# A nanobody against an FrmR-family regulator

The starting design was a nanobody that had no reliably modelled position on its target, a DNA-binding transcriptional regulator of the FrmR family from Actinomycetota. Every structure and binding effect described here was computed rather than measured.

Target sequence: MSGTTKGDLFLRLRRIEGQIRGISKMVEEDRYCPEILDQVSAATRALERVALAILDDHVSHCVVEAVKLGGEEQEAKLREASTAIARLVRT

Starting nanobody: QVQLVESGGGLVQSGDSLRLSCTASGRDFSNYDFGWYRQAPGKRRELVADINTLGDPLYADSVKGRFTISRDNTKDTVYLQMNSLKPEDTAVYYCNAWNFLTNKEYWGKGTQVTVSS

A model of the two together, with the target as the first chain:
Amino acid sequence: MSGTTKGDLFLRLRRIEGQIRGISKMVEEDRYCPEILDQVSAATRALERVALAILDDHVSHCVVEAVKLGGEEQEAKLREASTAIARLVRT
Amino acid sequence: QVQLVESGGGLVQSGDSLRLSCTASGRDFSNYDFGWYRQAPGKRRELVADINTLGDPLYADSVKGRFTISRDNTKDTVYLQMNSLKPEDTAVYYCNAWNFLTNKEYWGKGTQVTVSS
């Protein structure tokens, strides 16, 4: 995982930590349930964006390495990328 | 809603220290996570440091060991202590507040820090 991607992911995850803390506080305070559900939905979408960023970084790495390798090793690297995509789709 | 006012910027020499302050006006200071961002001419705005409501700090690699973020909930103020300043630290520094209950974000107007060699 590249240093730039790693830094960006860490910042996104920092924000998601805060969102979870906010949800916990809202539950403790017996806030209006639809308001809490809105924040759960926001945190879920934020995590989905993190997952897509991780996948994008991995697939990009596989493509770059495959170009360098050629032949059967190239095909194996491209299958690795397809496997990662299939894993995310299944969730 | 919250308004943020930064202060403490200025012109200093390499190796000097500065302390930035960000005073928040509005309710519920404890419901906010705070951060300092900076933007140098011709560069993108970048995170320098943030601090959550629990007091847990996060630093960019470029400032670790030199900068310290802190918050004083009794004064509704966030500080950035900047030690061993370098010309590369020259930028406009912005205070950022993020309400972790509502997911809303607020920015200050910024304060200029210039470090001459």
């Amino acid at each position: 995982m590249s240093g730039t991607t790693k830094g960006d992911l860490f910042l996104r995850l920092r924000r998601i930590e805060g969102q979870i803390r906010g949800i916990s506080k809202m539950v403790e305070e017996d806030r209006y349930c639809p308001e809490i559900l809105d924040q759960v939905s926001a945190a879920t979408r934020a995590l989905e964006r993190v997952a897509l960023a991780i996948l994008d970084d991995h697939v990009s790495h596989c493509v770059v390495e495959a170009v360098k390798l050629g032949g059967e090793e190239q095909e194996a690297k491209l299958r690795e990328a397809s496997t990662a995509i299939a894993r995310l789709v299944r969730t | 809603q919250v308004q943020l006012v930064e202060s403490g910027g200025g012109l200093v020499q390499s190796g000097d220290s500065l302390r930035l302050s960000c005073t928040a006006s509005g309710r519920d200071f404890s419901n906010y996570d705070f951060g300092w961002y900076r933007q140098a001419p011709g560069k993108r705005r970048e995170l320098v440091a943030d601090i959550n409501t629990l007091g847990d700090p996060l630093y960019a690699d470029s400032v670790k060991g030199r900068f310290t973020i802190s918050r004083d909930n009794t004064k509704d103020t966030v500080y950035l202590q900047m030690n061993s300043l370098k010309p590369e630290d020259t930028a406009v520094y912005y205070c950022n507040a993020w309400n972790f209950l509502t997911n809303k974000e607020y920015w200050g107007k910024g304060t200029q820090v210039t470090v001459s060699s």

Residues are numbered sequentially along each chain, not by an antibody scheme. Each variant was made from, and compared with, the template, meaning the best design up to that point.

## 1. Position 103

In this binder, mutating asparagine 103 to threonine in CDR3 did not appreciably alter predicted binding. Neither version docked convincingly, so there were no contacts to interpret, and the template stayed.

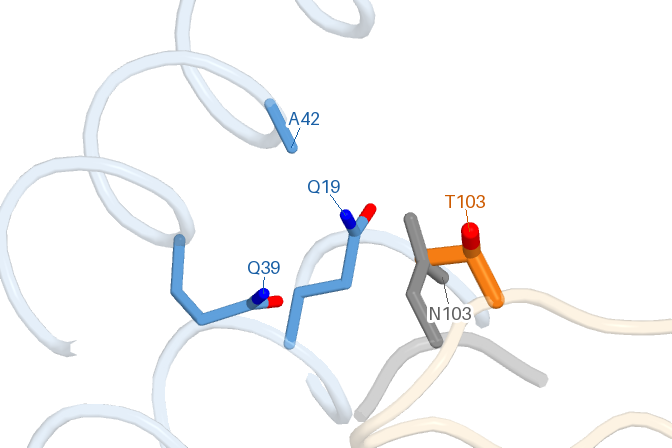
Asparagine 103 to threonine, with the old side chain gray, the new one orange, and target Gln19, Gln39 and Ala42 blue. Dashes in these pictures mark polar contacts in a single prediction; the text counts only contacts that most of the models share.

## 2. Position 31

After mutation of asparagine 31 to tryptophan in CDR1, predicted binding fell. The placement remained uncertain, leaving the loss unexplained, and the mutation was dropped.

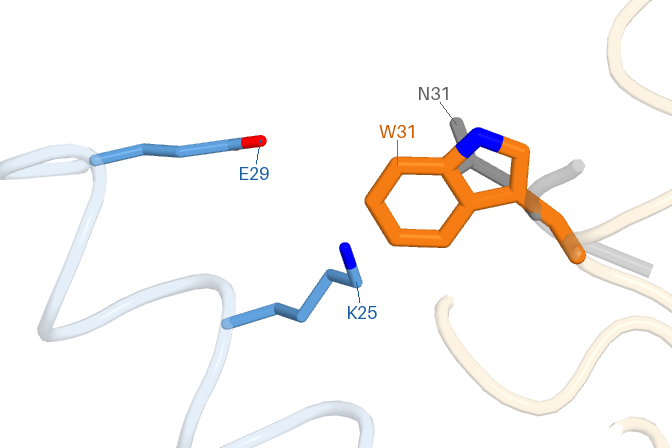
Asparagine 31 to tryptophan, with target Lys25 and Glu29.

## 3. Positions 31 and 100

The variant combining asparagine 31 to aspartate with phenylalanine 100 to asparagine was predicted to bind far better. A defined complex emerged: Asp31 formed a salt bridge with the target's Lys25, while Asn100 in CDR3 rested against the target's Gly18. Glycine leaves a helix surface exposed, which may suit a compact neighbor. Neither mutation could be credited alone, and both entered the template.

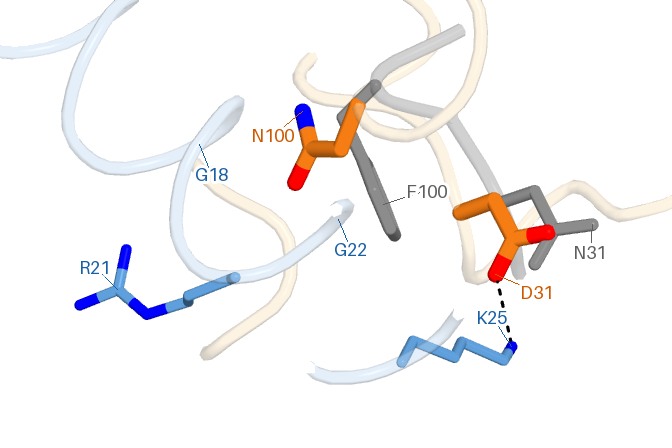
Asparagine 31 to aspartate and phenylalanine 100 to asparagine, with target Gly18, Arg21, Gly22 and Lys25.

## 4. Position 103

For asparagine 103 to serine, the computed result was a gain over the template. Asparagine had packed against and hydrogen-bonded to the target's Gln19. Serine bonded to both Gln19 and Gln39, and the binder's Leu101 gained a backbone hydrogen bond to Gln39. The shorter side chain probably let the loop settle closer. Ser103 was carried forward.

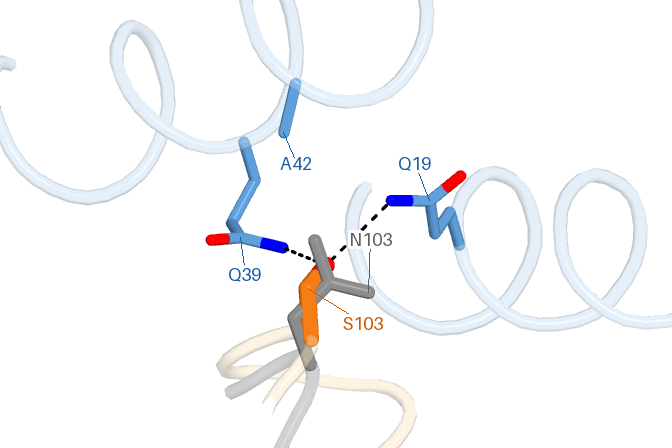
Asparagine 103 to serine, with target Gln19, Gln39 and Ala42.

## 5. Position 52

Mutating asparagine 52 to aspartate in CDR2 left predicted binding about the same. Aspartate still lay against the target's Arg14 and added salt bridges to Arg14 and Arg21, but it also approached the target's Glu17. Repulsion there may have offset the attraction. The template kept Asn52.

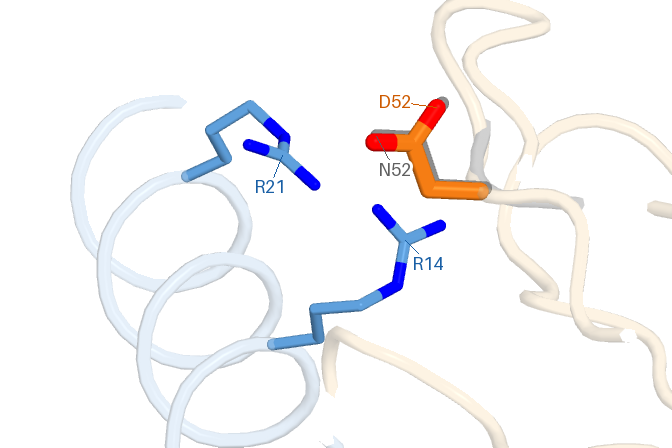
Asparagine 52 to aspartate, with target Arg14 and Arg21.

## 6. Positions 51, 57 and 103

After isoleucine 51 to leucine, proline 57 to asparagine and serine 103 to lysine, predicted binding dropped sharply. The two CDR2 residues had only grazed the target's Arg14, whereas Ser103 had bonded to two target glutamines. The variant no longer docked reliably and was discarded. A long lysine may have crowded that site, but altered CDR2 shape could also have been responsible.

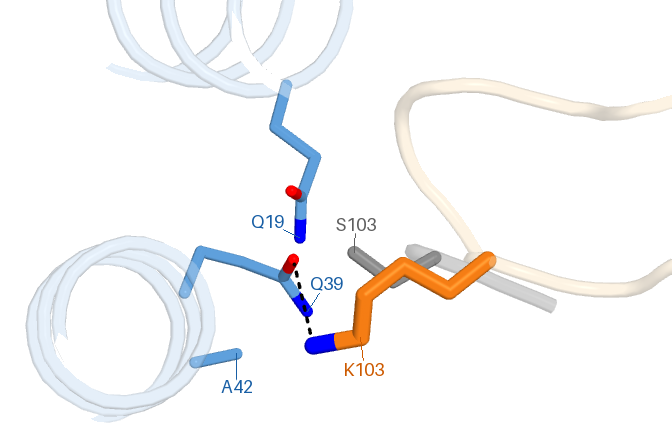
Serine 103 to lysine, with target Gln19, Gln39 and Ala42.

## 7. Positions 98, 101 and 102

The variant carrying tryptophan 98 to tyrosine, leucine 101 to tryptophan and threonine 102 to glutamine was expected to bind far worse. In the template's CDR3, Trp98 covered the target's Arg15 and Gln19, Leu101 lay against Gly22, Lys25 and Met26, and Thr102 brushed Gln39. With all three changed, no dependable complex formed and no single cause could be assigned. The template stayed.

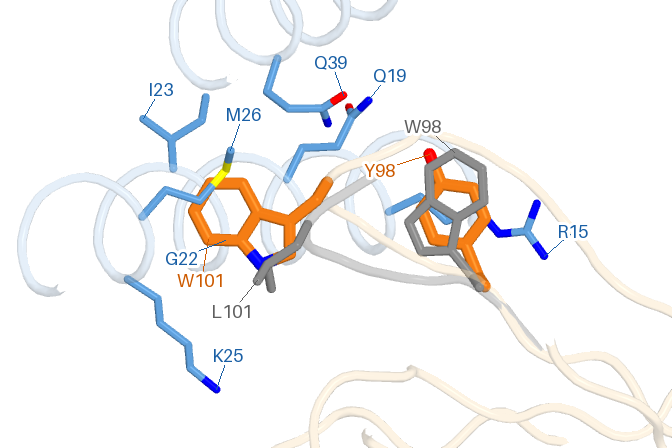
Leucine 101 to tryptophan and tryptophan 98 to tyrosine, overlaid on the template's pose, with target Arg15, Gln19, Gly22, Lys25 and Met26.

## 8. Positions 53 and 103

For threonine 53 to tryptophan with serine 103 to threonine, the prediction was a loss relative to the template. The nanobody sat differently. Residue 53 in CDR2, once at the fringe of the target's Arg21, now packed against Gln19, Gly22 and Gln39. Residue 103 lost its glutamine partners and only skimmed the target's Arg49. The large ring may have competed for the surface CDR3 had occupied. Neither mutation was kept.

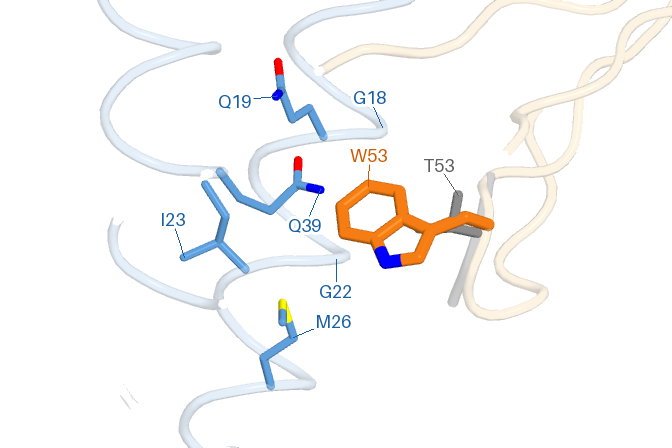
Threonine 53 to tryptophan, with the old binder overlaid on the new pose and target Gln19, Gly22, Met26 and Gln39.

## 9. Position 50

In this binder, aspartate 50 to glycine greatly reduced predicted binding. It removed a CDR2 salt bridge to the target's Arg14, and the docking became uncertain. Glycine supplies neither charge nor bulk and loosens the backbone, any of which might have mattered. Asp50 remained.

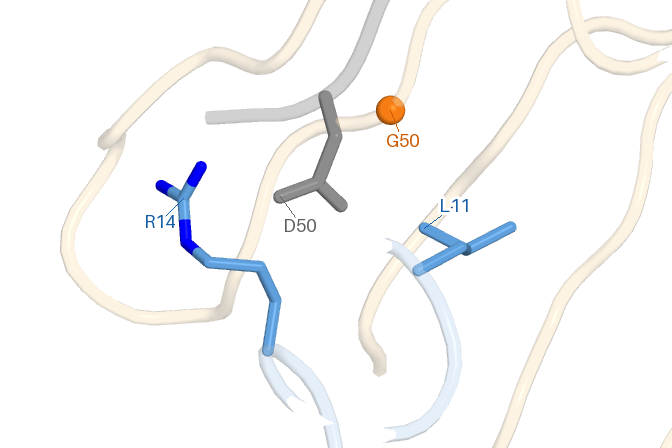
Aspartate 50 to glycine, with target Leu11 and Arg14.

## 10. Position 101

Modelled binding after leucine 101 to glycine was much weaker. Leucine had covered the target's Gly22, Lys25 and Met26 while its backbone bonded to Gln39. Without it, no reliable placement was found, suggesting that this nonpolar side chain anchored CDR3. Leu101 was retained.

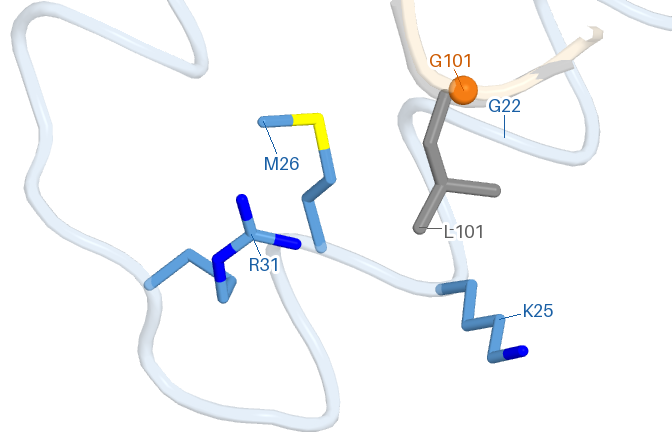
Leucine 101 to glycine, with target Gly22, Lys25, Met26 and Arg31.

## 11. Position 102

The threonine 102 to glutamine variant was predicted to bind far worse. Threonine had scarcely reached the target's Gln39, and glutamine made no consistent contact. Yet the binder's Trp98 lost its packing on Gln19, Leu101 its packing on Lys25, and Ser103 its bond to Gln39. Threonine, which is branched next to the backbone, probably shaped the loop, and it stayed. This mutation alone might account for the loss in variant 7.

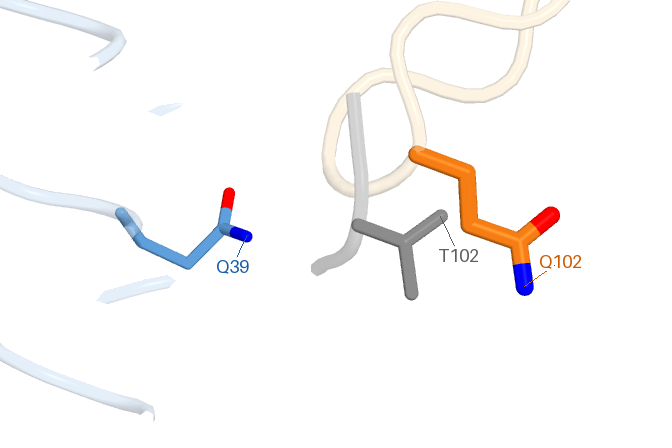
Threonine 102 to glutamine, with target Gln39.

## 12. Position 54

For leucine 54 to lysine in CDR2, the computed result was rough parity with the template. Both side chains lay against the target's Arg21, although lysine brought a like charge close. The binder's Trp98 gained a hydrogen bond to the backbone of target Arg15, while Leu101 lost its bond to Gln39. The position seemed tolerant, and the template was unchanged.

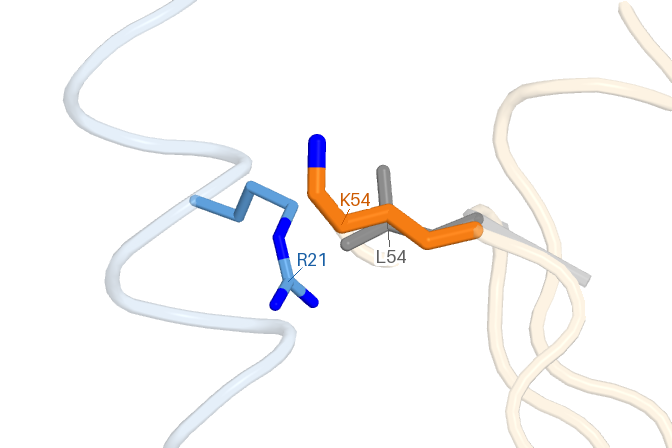
Leucine 54 to lysine, with target Arg21.

## 13. Positions 50, 54 and 56

Together, aspartate 50 to tyrosine, leucine 54 to glutamine and aspartate 56 to lysine boosted predicted binding. Tyr50 traded the salt bridge for packing across the target's Leu11, Arg14 and Arg15, and Gln54 stayed against Arg21. Lys56 lay along Arg14 despite their like charges, and the backbone bond to that arginine passed from binder residue 56 to Pro57.

The binder's Trp98 gained a bond to the Arg15 backbone, while its Tyr37 and Asn52 stopped packing on target Leu11 and Arg14, respectively. Charge at position 50 thus appeared dispensable when a ring filled the space, although no mutation was tested alone. All three entered the template.

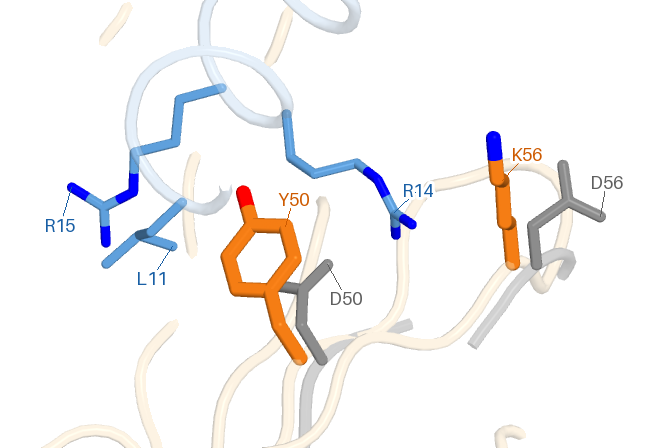
Aspartate 50 to tyrosine and aspartate 56 to lysine, with target Leu11, Arg14 and Arg15.

## 14. Positions 100 and 103

After asparagine 100 to tyrosine and serine 103 to asparagine, predicted binding fell steeply. Tyr100 spread beyond the target's Gly18 to Arg21 and Gly22, and the binder's Thr53 gained a bond to Arg21. However, Asn103 formed neither of serine's hydrogen bonds, the binder's Tyr37 and Trp98 lost their bonds to Arg15, and Leu101 left Met26. The larger side chains may have pushed CDR3 out of place. Both were rejected.

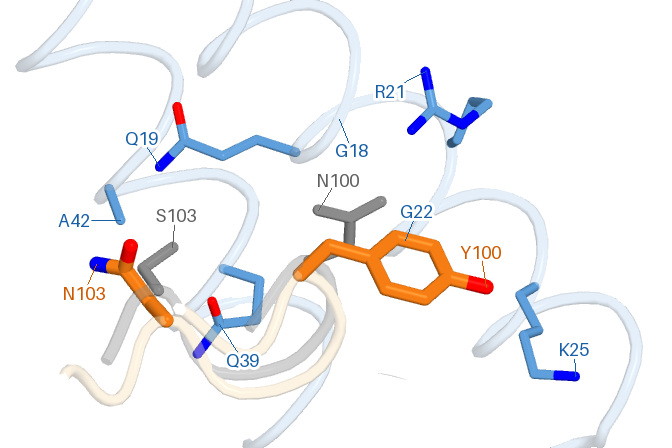
Asparagine 100 to tyrosine and serine 103 to asparagine, with target Gly18, Gln19, Arg21, Gly22 and Gln39.

## 15. Position 33

The aspartate 33 to glutamine variant was expected to bind much worse. This CDR1 aspartate had only lightly touched the target's Arg14 and Gly18, so its contacts hardly explained why a defined complex disappeared. Its short length or its negative charge near an arginine-rich surface may have mattered. Asp33 stayed.

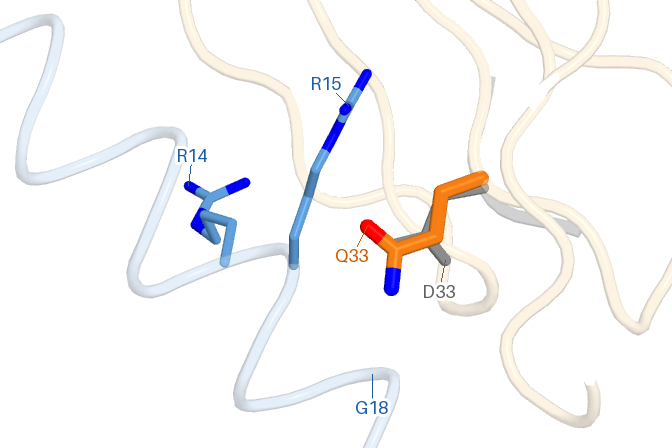
Aspartate 33 to glutamine, with target Arg14, Arg15 and Gly18.

## 16. Positions 31, 100 and 103

For aspartate 31 to asparagine, asparagine 100 to histidine and serine 103 to asparagine, the prediction was a large loss. The salt bridge to target Lys25 became a hydrogen bond, and Asn103 bonded to Gln19 but not Gln39. His100 added a bond to the backbone of target Gly18, and Lys56 a backbone bond to Arg14. Meanwhile, the binder's Leu58 lost its packing on Arg14, Trp98 its bond to Arg15, and Leu101 its packing on Met26. The new bonds apparently could not compensate, and none of the mutations was kept.

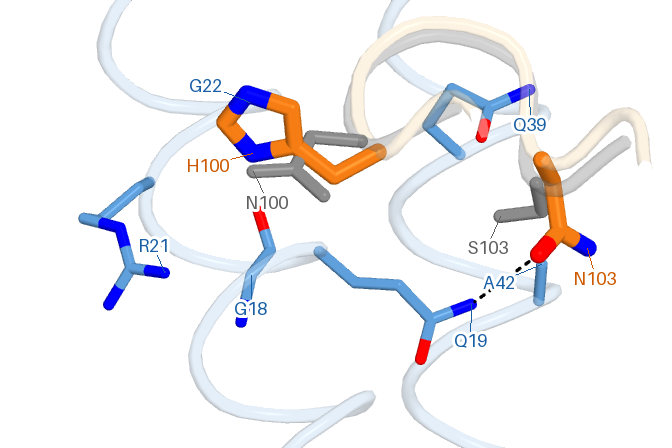
Asparagine 100 to histidine and serine 103 to asparagine, with target Gly18, Gln19, Gly22 and Gln39.

## What the predictions favor

The best design was variant 13, carrying Asp31, Tyr50, Gln54, Lys56, Asn100 and Ser103. It was predicted to bind far better than the starting nanobody, with moderate confidence in the interface.

Final sequence: QVQLVESGGGLVQSGDSLRLSCTASGRDFSDYDFGWYRQAPGKRRELVAYINTQGKPLYADSVKGRFTISRDNTKDTVYLQMNSLKPEDTAVYYCNAWNNLTSKEYWGKGTQVTVSS

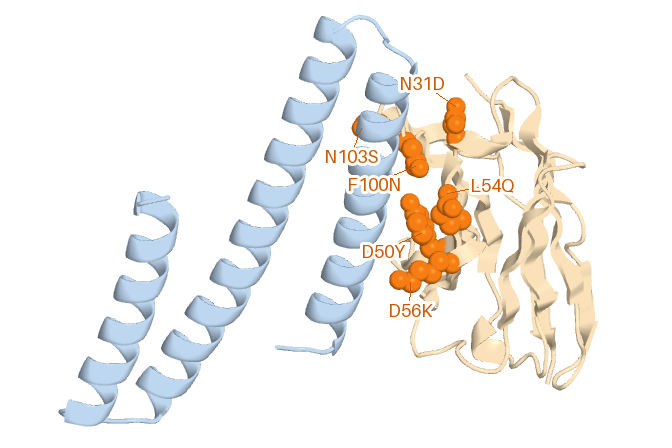
The final complex, with the target pale blue, the binder pale orange, and side chains that differ from the start as orange spheres.

The predictions favored broad packing at one end of a helical target surface. The binder's Leu47, Tyr50 and Leu58 together covered target Phe10, Leu11, Arg14 and Arg15. That last arginine also took hydrogen bonds from the binder's Tyr37, Asn96 and Trp98, and a salt bridge from Glu105.

Farther along, the models favored a compact residue at binder position 100 against Gly18, leucine at 101 over Gly22 and Met26, serine at 103 between Gln19 and Gln39, and an acid at 31 facing Lys25. Thr102 and Asp33 were worth preserving despite their slight contacts, whereas position 54 tolerated different chemistries.

The predictions argued against glycine at 50 or 101, glutamine at 33 or 102 and, less certainly because mutations came together, bulkier side chains at 53, 100 and 103. Extra salt bridges beside the target's Glu17 brought no predicted gain, and new contacts did not pay when CDR3 lost its fit.